The starting design is a 113-residue nanobody (VHH) modelled against the plasmid stabilization system protein ParE from Opitutaceae, where it lies across two helices and an adjoining strand.

Target sequence: MKASFNRLAEAELIAAARYLQTEAGLGREFLNEYQAWEGRTRRFPASCPEIAPGVRCGFLKRFKYHVTYTIRGDTLRILYVRSARQAPLRNLLRG

Starting design: QVQLQESGGGLVQPGGSLRLSCAASGTNYKFFIDGWYRQAPGKERELVASILLTVRVKYAESVEGRFTISRDNVKNTLYLQMNSLKPEDTAMYYCRDLLTGSWGQGTQVTVSS

Modelled complex:
Amino acid sequence: MKASFNRLAEAELIAAARYLQTEAGLGREFLNEYQAWEGRTRRFPASCPEIAPGVRCGFLKRFKYHVTYTIRGDTLRILYVRSARQAPLRNLLRG
Amino acid sequence: QVQLQESGGGLVQPGGSLRLSCAASGTNYKFFIDGWYRQAPGKERELVASILLTVRVKYAESVEGRFTISRDNVKNTLYLQMNSLKPEDTAMYYCRDLLTGSWGQGTQVTVSS
């Protein structure tokens, strides 16, 4: 299964990694956790809970980030990458 | 700290090919570089090709179909295969560290008769 990013989700992932690198020197560790999560989820795309019809949310346990996605044919489409400390999403408008 | 070394540039005739390499050291993960950039004299540095996070790849319109970006995660090396080179591809080529935004030293590509 392929993966693709919404433009804003890609920016969110990179910004999180850069923030963690600057503040704690852990940007690479964050990207490693993301990559491991994405690899598992590309193999088992329905393994994460649905938070709305067709929209699922995974969790990066070490860094406490949510990764929101949808499945589009053979593609895992990443919609959001947000810290668990951020307010819950109210509208899932990204595609 | 990640340290970046570009190589593979040189002088080539129009229509020729070059393969650039960007070796990264000082890291123990496989995402270390966000892509290839170039800067011609008197111009702004521009993105040429990116291969970000997964297999997602983007190319500048001017190089699409002629250039191919790839990554060897075992060697921590990013490649740019450049085919059908044109004089307008003449520039210094750089790779960039994903996390810090730091640049390598660059490798010169010159396409001339």
């Amino acid at each position: 299964m392929k993966a693709s990013f919404n433009r804003l989700a890609e920016a969110e992932l990179i910004a999180a990694a850069r923030y963690l690198q600057t503040e704690a020197g852990l940007g690479r560790e964050f990207l490693n956790e993301y990559q491991a999560w994405e690899g598992r989820t590309r193999r088992f795309p329905a393994s994460c809970p649905e938070i709305a019809p067709g929209v699922r949310c995974g969790f990066l346990k070490r860094f406490k980030y949510h990764v929101t996605y949808t499945i589009r044919g053979d593609t895992l489409r990443i919609l959001y990458v947000r810290s668990a400390r951020q307010a819950p999403l109210r509208n899932l408008l990204r595609g | 700290q990640v340290q970046l070394q570009e190589s593979g540039g040189g002088l080539v005739q129009p229509g020729g090919s070059l393969r650039l390499s960007c070796a990264a050291s000082g890291t123990n993960y496989k995402f270390f570089i966000d892509g290839w950039y170039r800067q011609a004299p008197g111009k702004e540095r521009e993105l040429v090709a990116s291969i970000l996070l997964t297999v997602r790849v983007k190319y500048a319109e001017s190089v699409e179909g002629r250039f191919t970006i790839s990554r060897d995660n075992v060697k921590n090396t990013l490649y740019l295969q450049m085919n059908s080179l044109k004089p307008e591809d003449t520039a210094m080529y750089y790779c960039r560290d994903l996390l810090t935004g730091s640049w390598g030293q660059g490798t010169q590509v010159t396409v001339s008769s």

Residues are numbered sequentially along each chain, not by an antibody scheme. In CDR1, binder Y29 rests on target R28, and K30 and F31 on target Q35. In CDR2, L52 and L53 cover target F5, E10, L13 and I14, while binder R56 and K58 form salt bridges with target E10. In CDR3, D97 pairs with target R28, and L99 sits among target A17, Q21, G27, R28 and L31.

All structures and effects described here are computed, and none has been confirmed by experiment. Each mutant is compared with its parent, the best design up to that point. Edits always refer to the binder, and target residues are marked as such.

## Mutant 1

F32Q+L53V+G101D is predicted to bind more tightly than the starting design and becomes the parent. F32 has no stable partner, whereas Q32 lies against target L31 and hydrogen-bonds to target N32 and Q35, which suits an amide able to both donate and accept. Position 53 moves from target F5 and L13 to target Y34 and Q35, and binder L52 picks up target L13. D101 only grazes target R18. The new hydrogen bonds plausibly help, although no edit is tested alone.

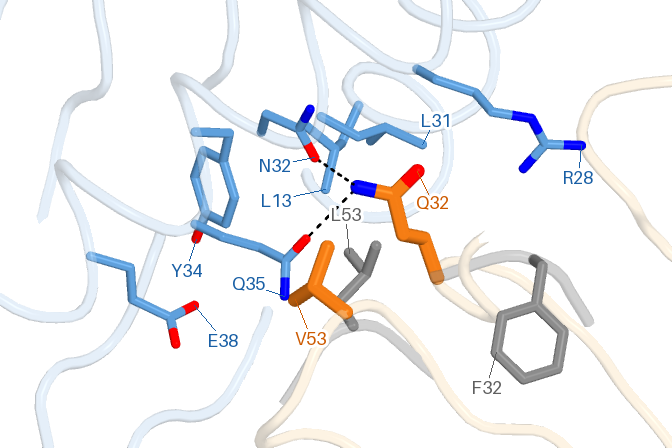
L53V and F32Q near target L13, L31, N32, Y34 and Q35, with old side chains in gray, new ones in orange and target residues in blue. These views use one predicted model apiece and draw its polar contacts as dashes; a bond that most other predictions lack is treated as absent in the text.

## Mutant 2

Q32I+V53S+L98A+L99Y is predicted to be strongly deleterious. No reliable pose emerges, so only the parent's contacts offer clues. Isoleucine cannot make the side-chain hydrogen bonds of Q32, and tyrosine may be too large for the site L99 occupies between target A17 and G27. The other two edits remove nonpolar surface.

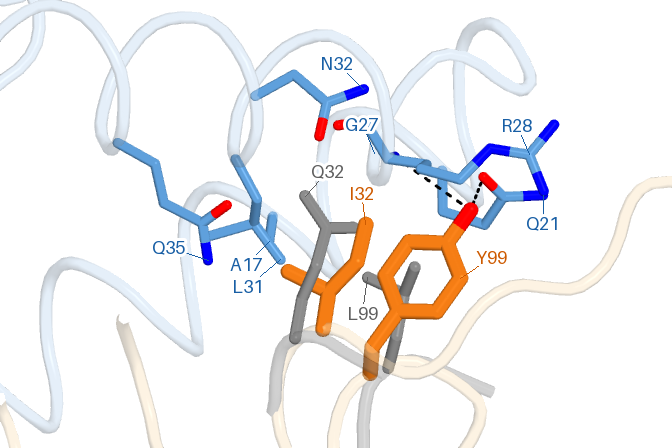
L99Y and Q32I with target A17, Q21, G27, L31, N32 and Q35.

## Mutant 3

Q32E+I33F+V55I+L99F is predicted to impair binding. The pose shifts, and E32 trades the glutamine's contacts for a salt bridge with target R28. F33 loses the packing of I33 on target L31, and position 55 leaves target A3. F99 reaches more of the target than leucine does, but binder L52 loses target F5 and L13. Local gains apparently fail to offset the disturbance elsewhere.

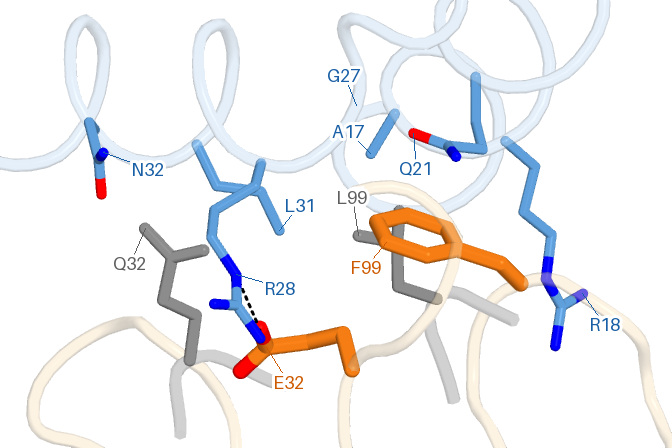
L99F and Q32E beside target A17, R18, R28, L31 and N32.

## Mutant 4

With Y29F+I33Q+L52Y+L99Y, the nanobody is predicted to bind far more weakly, and it cannot be placed with confidence. In the parent, I33 touches target L31 and L52 covers target F5, E10, L13 and I14. Making position 33 polar while replacing both L52 and L99 with bulky rings probably spoils this largely nonpolar fit.

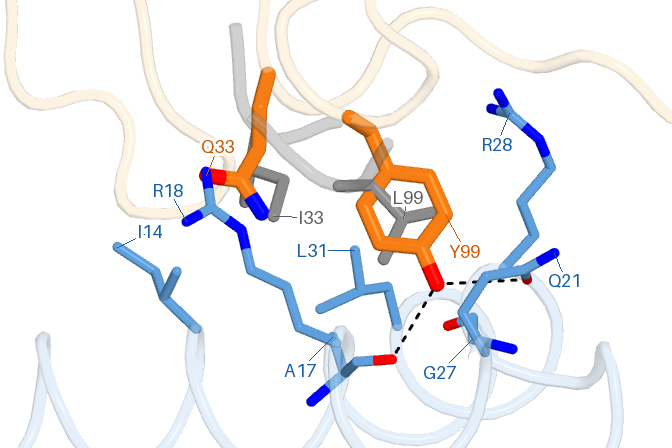
L99Y and I33Q among target I14, A17, Q21 and L31.

## Mutant 5

Q32T+L52P+V53Y is predicted to be deleterious. In a shifted pose, T32 hydrogen-bonds to target R28 instead of target N32 and Q35. P52 retains only a marginal contact with target E10, and Y53 moves onto target F5. Binder I33 also loses target L31. The tyrosine seems a poor substitute for the broad coverage that leucine provides from position 52.

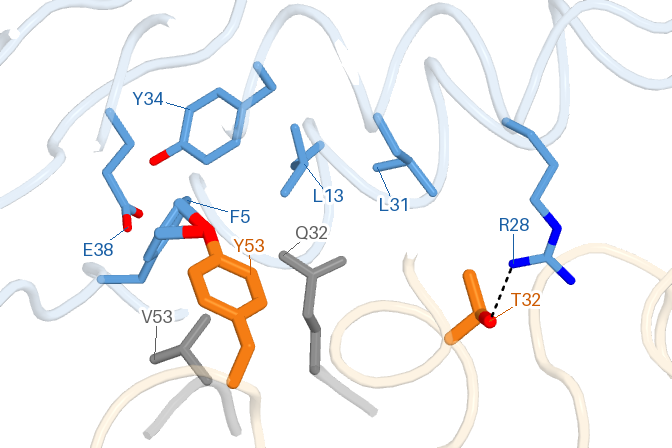
V53Y and Q32T near target F5, R28, L31 and Y34, with the parent laid onto the new pose.

## Mutant 6

Q32N+L52R+V55L+R56G is predicted to impair binding severely. The mutant has no dependable pose to inspect. Arginine at position 52 would bring a charge to the nonpolar patch around target F5 and I14, while glycine at 56 removes a salt bridge with target E10. Asparagine keeps the amide at 32 but may lack glutamine's reach.

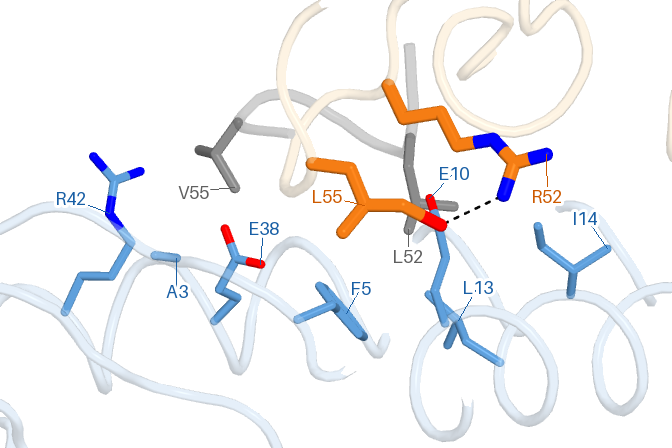
L52R and V55L with target A3, F5, E10, L13 and I14.

## Mutant 7

I33F+R56K+T100P is predicted to bind much more weakly. Its placement is uncertain, and the contacts do not single out a cause. Lysine preserves the charge of R56 but lacks its flat guanidinium group, which may matter beside target F5. Phenylalanine could crowd target L31, and proline could distort the binder's backbone next to L99.

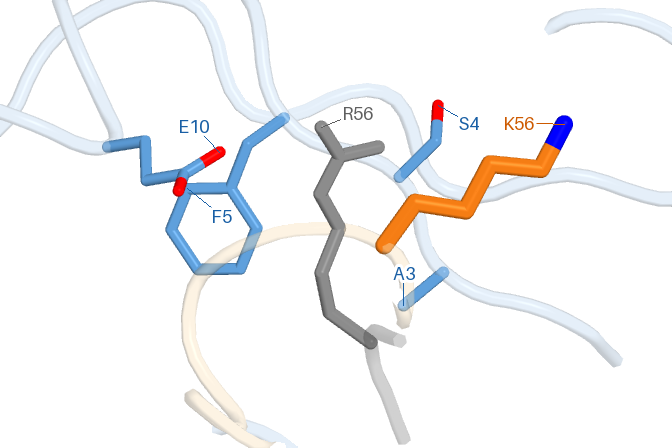
R56K near target F5 and E10, with the mutant laid onto the parent's pose.

## Mutant 8

For L52V+L98F+L99Q, the predicted effect is strongly deleterious, and no credible pose is found. Valine shortens the side chain spanning target F5 and I14, and glutamine puts a polar group where L99 packs. L98 bonds to target R18 through its backbone, which phenylalanine could also do, so the other two edits are the likelier causes.

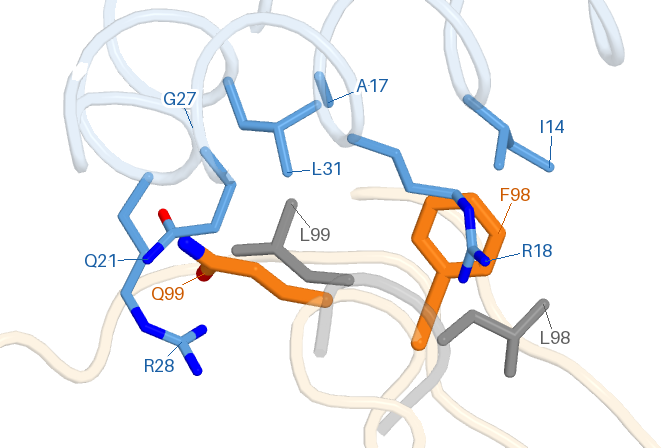
L99Q and L98F near target A17, R18, Q21 and L31, overlaid on the parent's pose.

## Mutant 9

Y29Q+Q32W+D97Y+L98E is predicted to impair binding greatly. The complex is too uncertain to assign new contacts. Tyrosine removes the charge with which D97 pairs with target R28, and Y29Q removes a ring resting on the same arginine. Tryptophan is also unlikely to reproduce the hydrogen bonds of Q32.

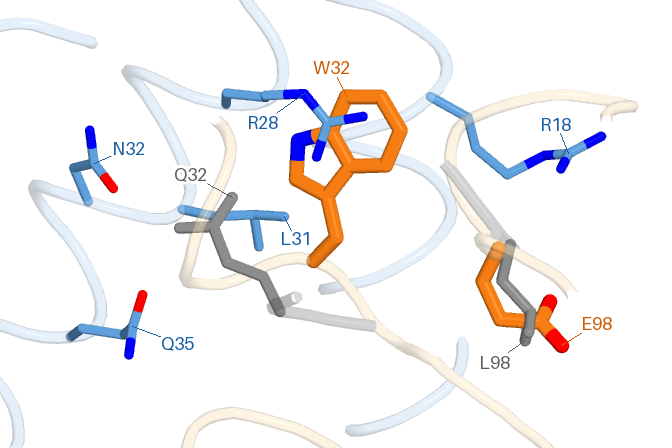
Q32W and L98E near target R18, L31, N32 and Q35, overlaid on the parent's pose.

## Mutant 10

R56N+K58R+L98I is predicted to improve binding, and it replaces mutant 1 as the parent. R58 keeps the lysine's salt bridge with target E10, adds a hydrogen bond to the backbone of target F5, and lies against target R7 and E10. These additions may outweigh the nearby like charge of target R7. N56 still touches target F5 and holds target E10 by a hydrogen bond in place of a salt bridge. I98 preserves the backbone bond to target R18, and binder L99 gains target L31.

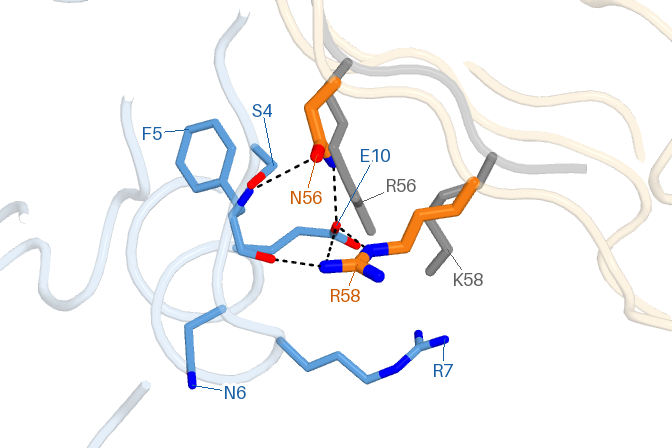
R56N and K58R beside target F5, R7 and E10.

## Mutant 11

Y29G+F31L+D34A+T54N is predicted to be beneficial, and all four edits are carried forward. The contacts do not explain the gain. G29 gives up the tyrosine's packing on target R28, which it and binder L31 now merely brush. Binder position 34 has no persistent target contact before or after, and N54 hydrogen-bonds to target E38 just as threonine does.

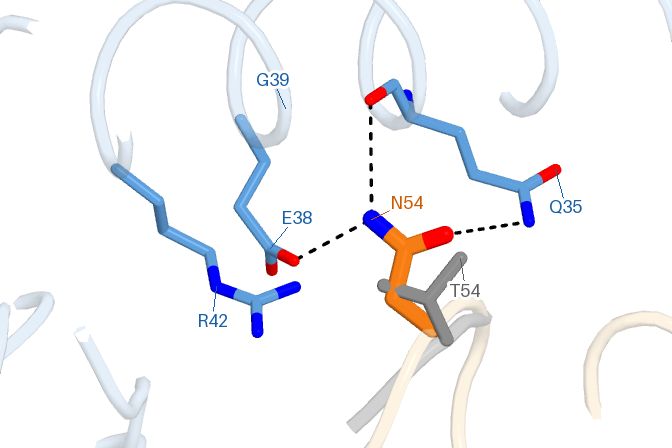
T54N with target Q35, E38 and R42.

## Mutant 12

L31M+N54S+L99I is predicted to bind more weakly than its parent. S54 keeps the hydrogen bond to target E38, and M31 loses only a faint contact. The clearest change is at position 99, where isoleucine retains target Q21 and L31 but loses target A17, G27 and R28. Because the two side chains are isomers, this suggests that the site is sensitive to shape as well as hydrophobicity.

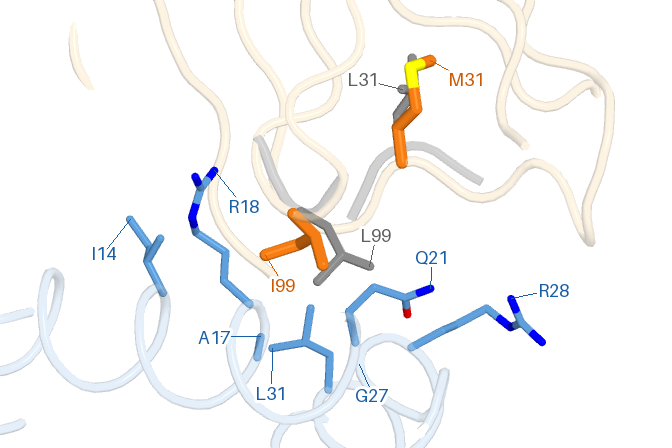
L99I and L31M near target A17, Q21, G27, R28 and L31.

## Mutant 13

With N28T+V55G, the nanobody is predicted to bind more tightly, and this mutant becomes the parent. T28 hydrogen-bonds to target R28, where N28 uses a backbone bond, and G55 gives up glancing contacts with target A3 and R42. Unedited residues also adjust: Q32 gains bonds to the side chain and backbone of target R28, and N56 exchanges packing on target F5 for a bond to the backbone of target A3. Glycine may let CDR2 settle differently, but the two edits cannot be separated.

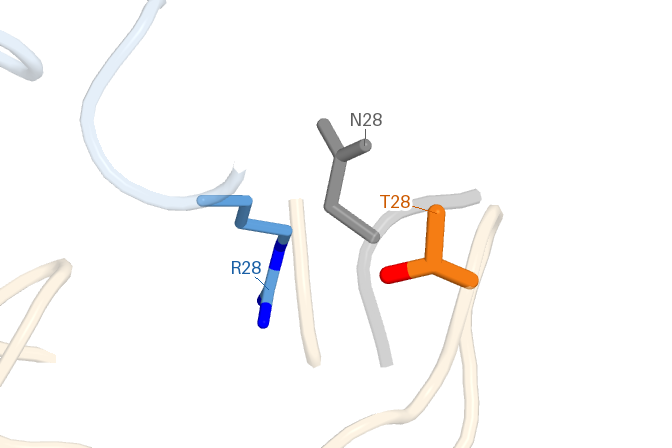
N28T beside target R28.

## Mutant 14

K30D+R58Y+L99Q is predicted to be highly deleterious. The nanobody adopts a different pose, with Y58 on target G25, Q99 on target K64, and D30 lacking the backbone bond of K30 to target R28. Losing the charged anchor at target E10 together with the nonpolar anchor at position 99 probably leaves too little to hold the original site.

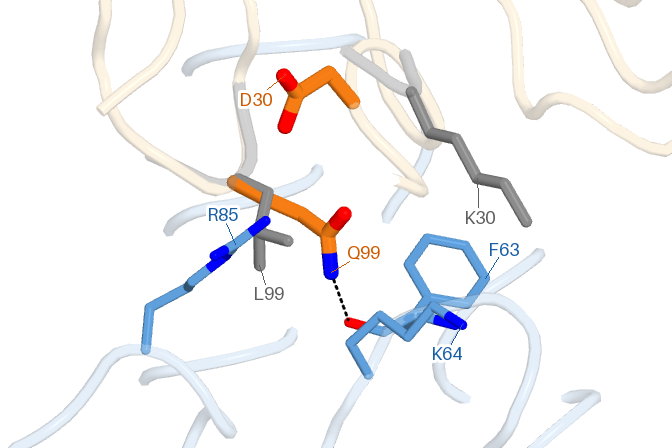
L99Q and K30D with target F63, K64 and R85, with the parent laid onto the new pose.

## Mutant 15

K30Y+N54K+N56G+I98F is predicted to impair binding. Y30 rests on target R28 and F98 adds packing on target I14, but polar contacts fall away. Position 30 loses its backbone bond to target R28, position 54 its bond to target E38, and position 56 its bond to target A3. Despite its opposite charge, K54 scarcely reaches target E38. The salt bridge from binder D97 to target R28 also disappears, and the added aromatic surface does not seem to compensate.

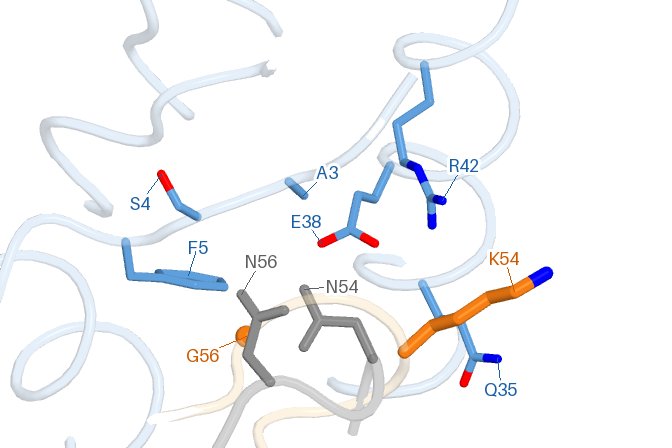
N54K and N56G near target A3, F5, Q35, E38 and R42.

## Mutant 16

N56S+R58V+T100L is predicted to bind far more weakly. Short, uncharged V58 loses both the salt bridge with target E10 and the bond to the backbone of target F5, and S56 no longer bonds to target A3. L100 gains packing on target Q21, while binder Q32 loses its bond to the backbone of target R28. As in mutant 14, a large predicted loss accompanies the removal of R58, consistent with an anchoring role.

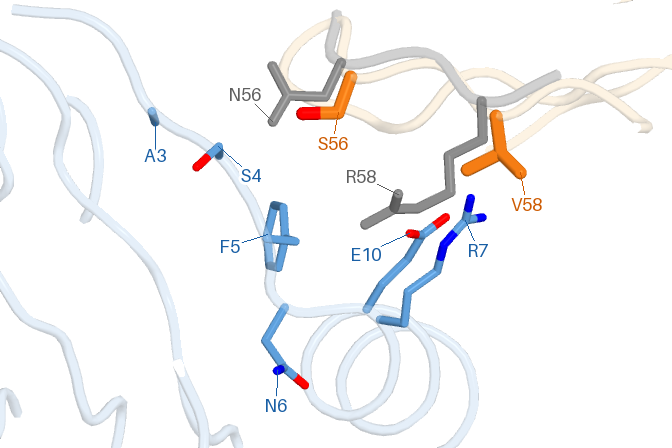
R58V and N56S beside target A3, F5, R7 and E10.

## Mutant 17

V53D+N54T is predicted to be deleterious, so the parent stands. V53 lies against target L31 and Q35 and makes a backbone bond to the latter, whereas D53 only skims target Q35. T54 touches target Y34 and E38 without the asparagine's hydrogen bond. Binder N56 regains target F5 and E10, but binder Q32, N56 and R58 all lose bonds to the target backbone. Since earlier parents carry T54, a carboxylate at a packing position is the more likely cause.

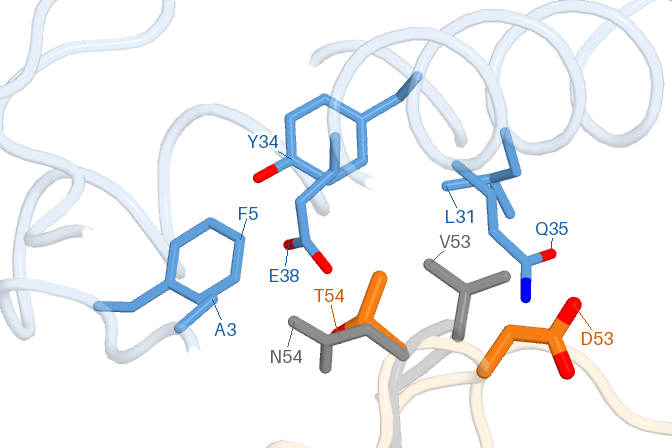
N54T and V53D with target L31, Y34, Q35 and E38.

## The final design and what the target favors

Mutant 13 is the best design overall. It combines the edits of mutants 1, 10, 11 and 13, has a confidently modelled interface, and is predicted to bind far more tightly than the starting design.

Final design: QVQLQESGGGLVQPGGSLRLSCAASGTTGKLQIAGWYRQAPGKERELVASILVNGNVRYAESVEGRFTISRDNVKNTLYLQMNSLKPEDTAMYYCRDILTDSWGQGTQVTVSS

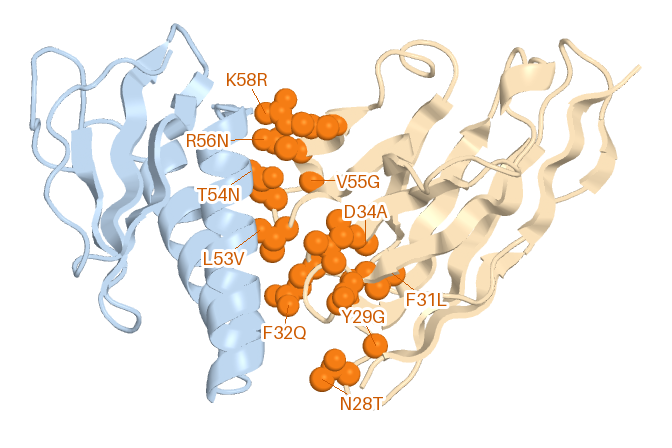
The final complex, with the target in pale blue, the binder in pale orange and side chains that differ from the start as orange spheres.

The predictions favor an aliphatic center surrounded by well-placed polar groups, although every mutant carries several edits and individual roles remain inferences. The center comprises binder L99 in the site lined by target A17, Q21, G27, R28 and L31, binder L52 over target F5 and I14, and binder I33 and V53 against target L31.

Around it, the favored arrangement has arginine at binder position 58 to engage target E10 and the target backbone, and glutamine at 32 to bond with target R28 and N32. Binder T28, K30 and D97 also converge on target R28. Small polar side chains at 54 and 56 reach target E38 and A3, and glycine is accommodated at 29 and 55.

The predictions argue against aromatic or polar replacements at binder positions 33, 52 and 99, a charge at 53, and giving up Q32 or the positive charge at 58. Extra bulk is not expected to help when it costs the surrounding hydrogen bonds and salt bridges.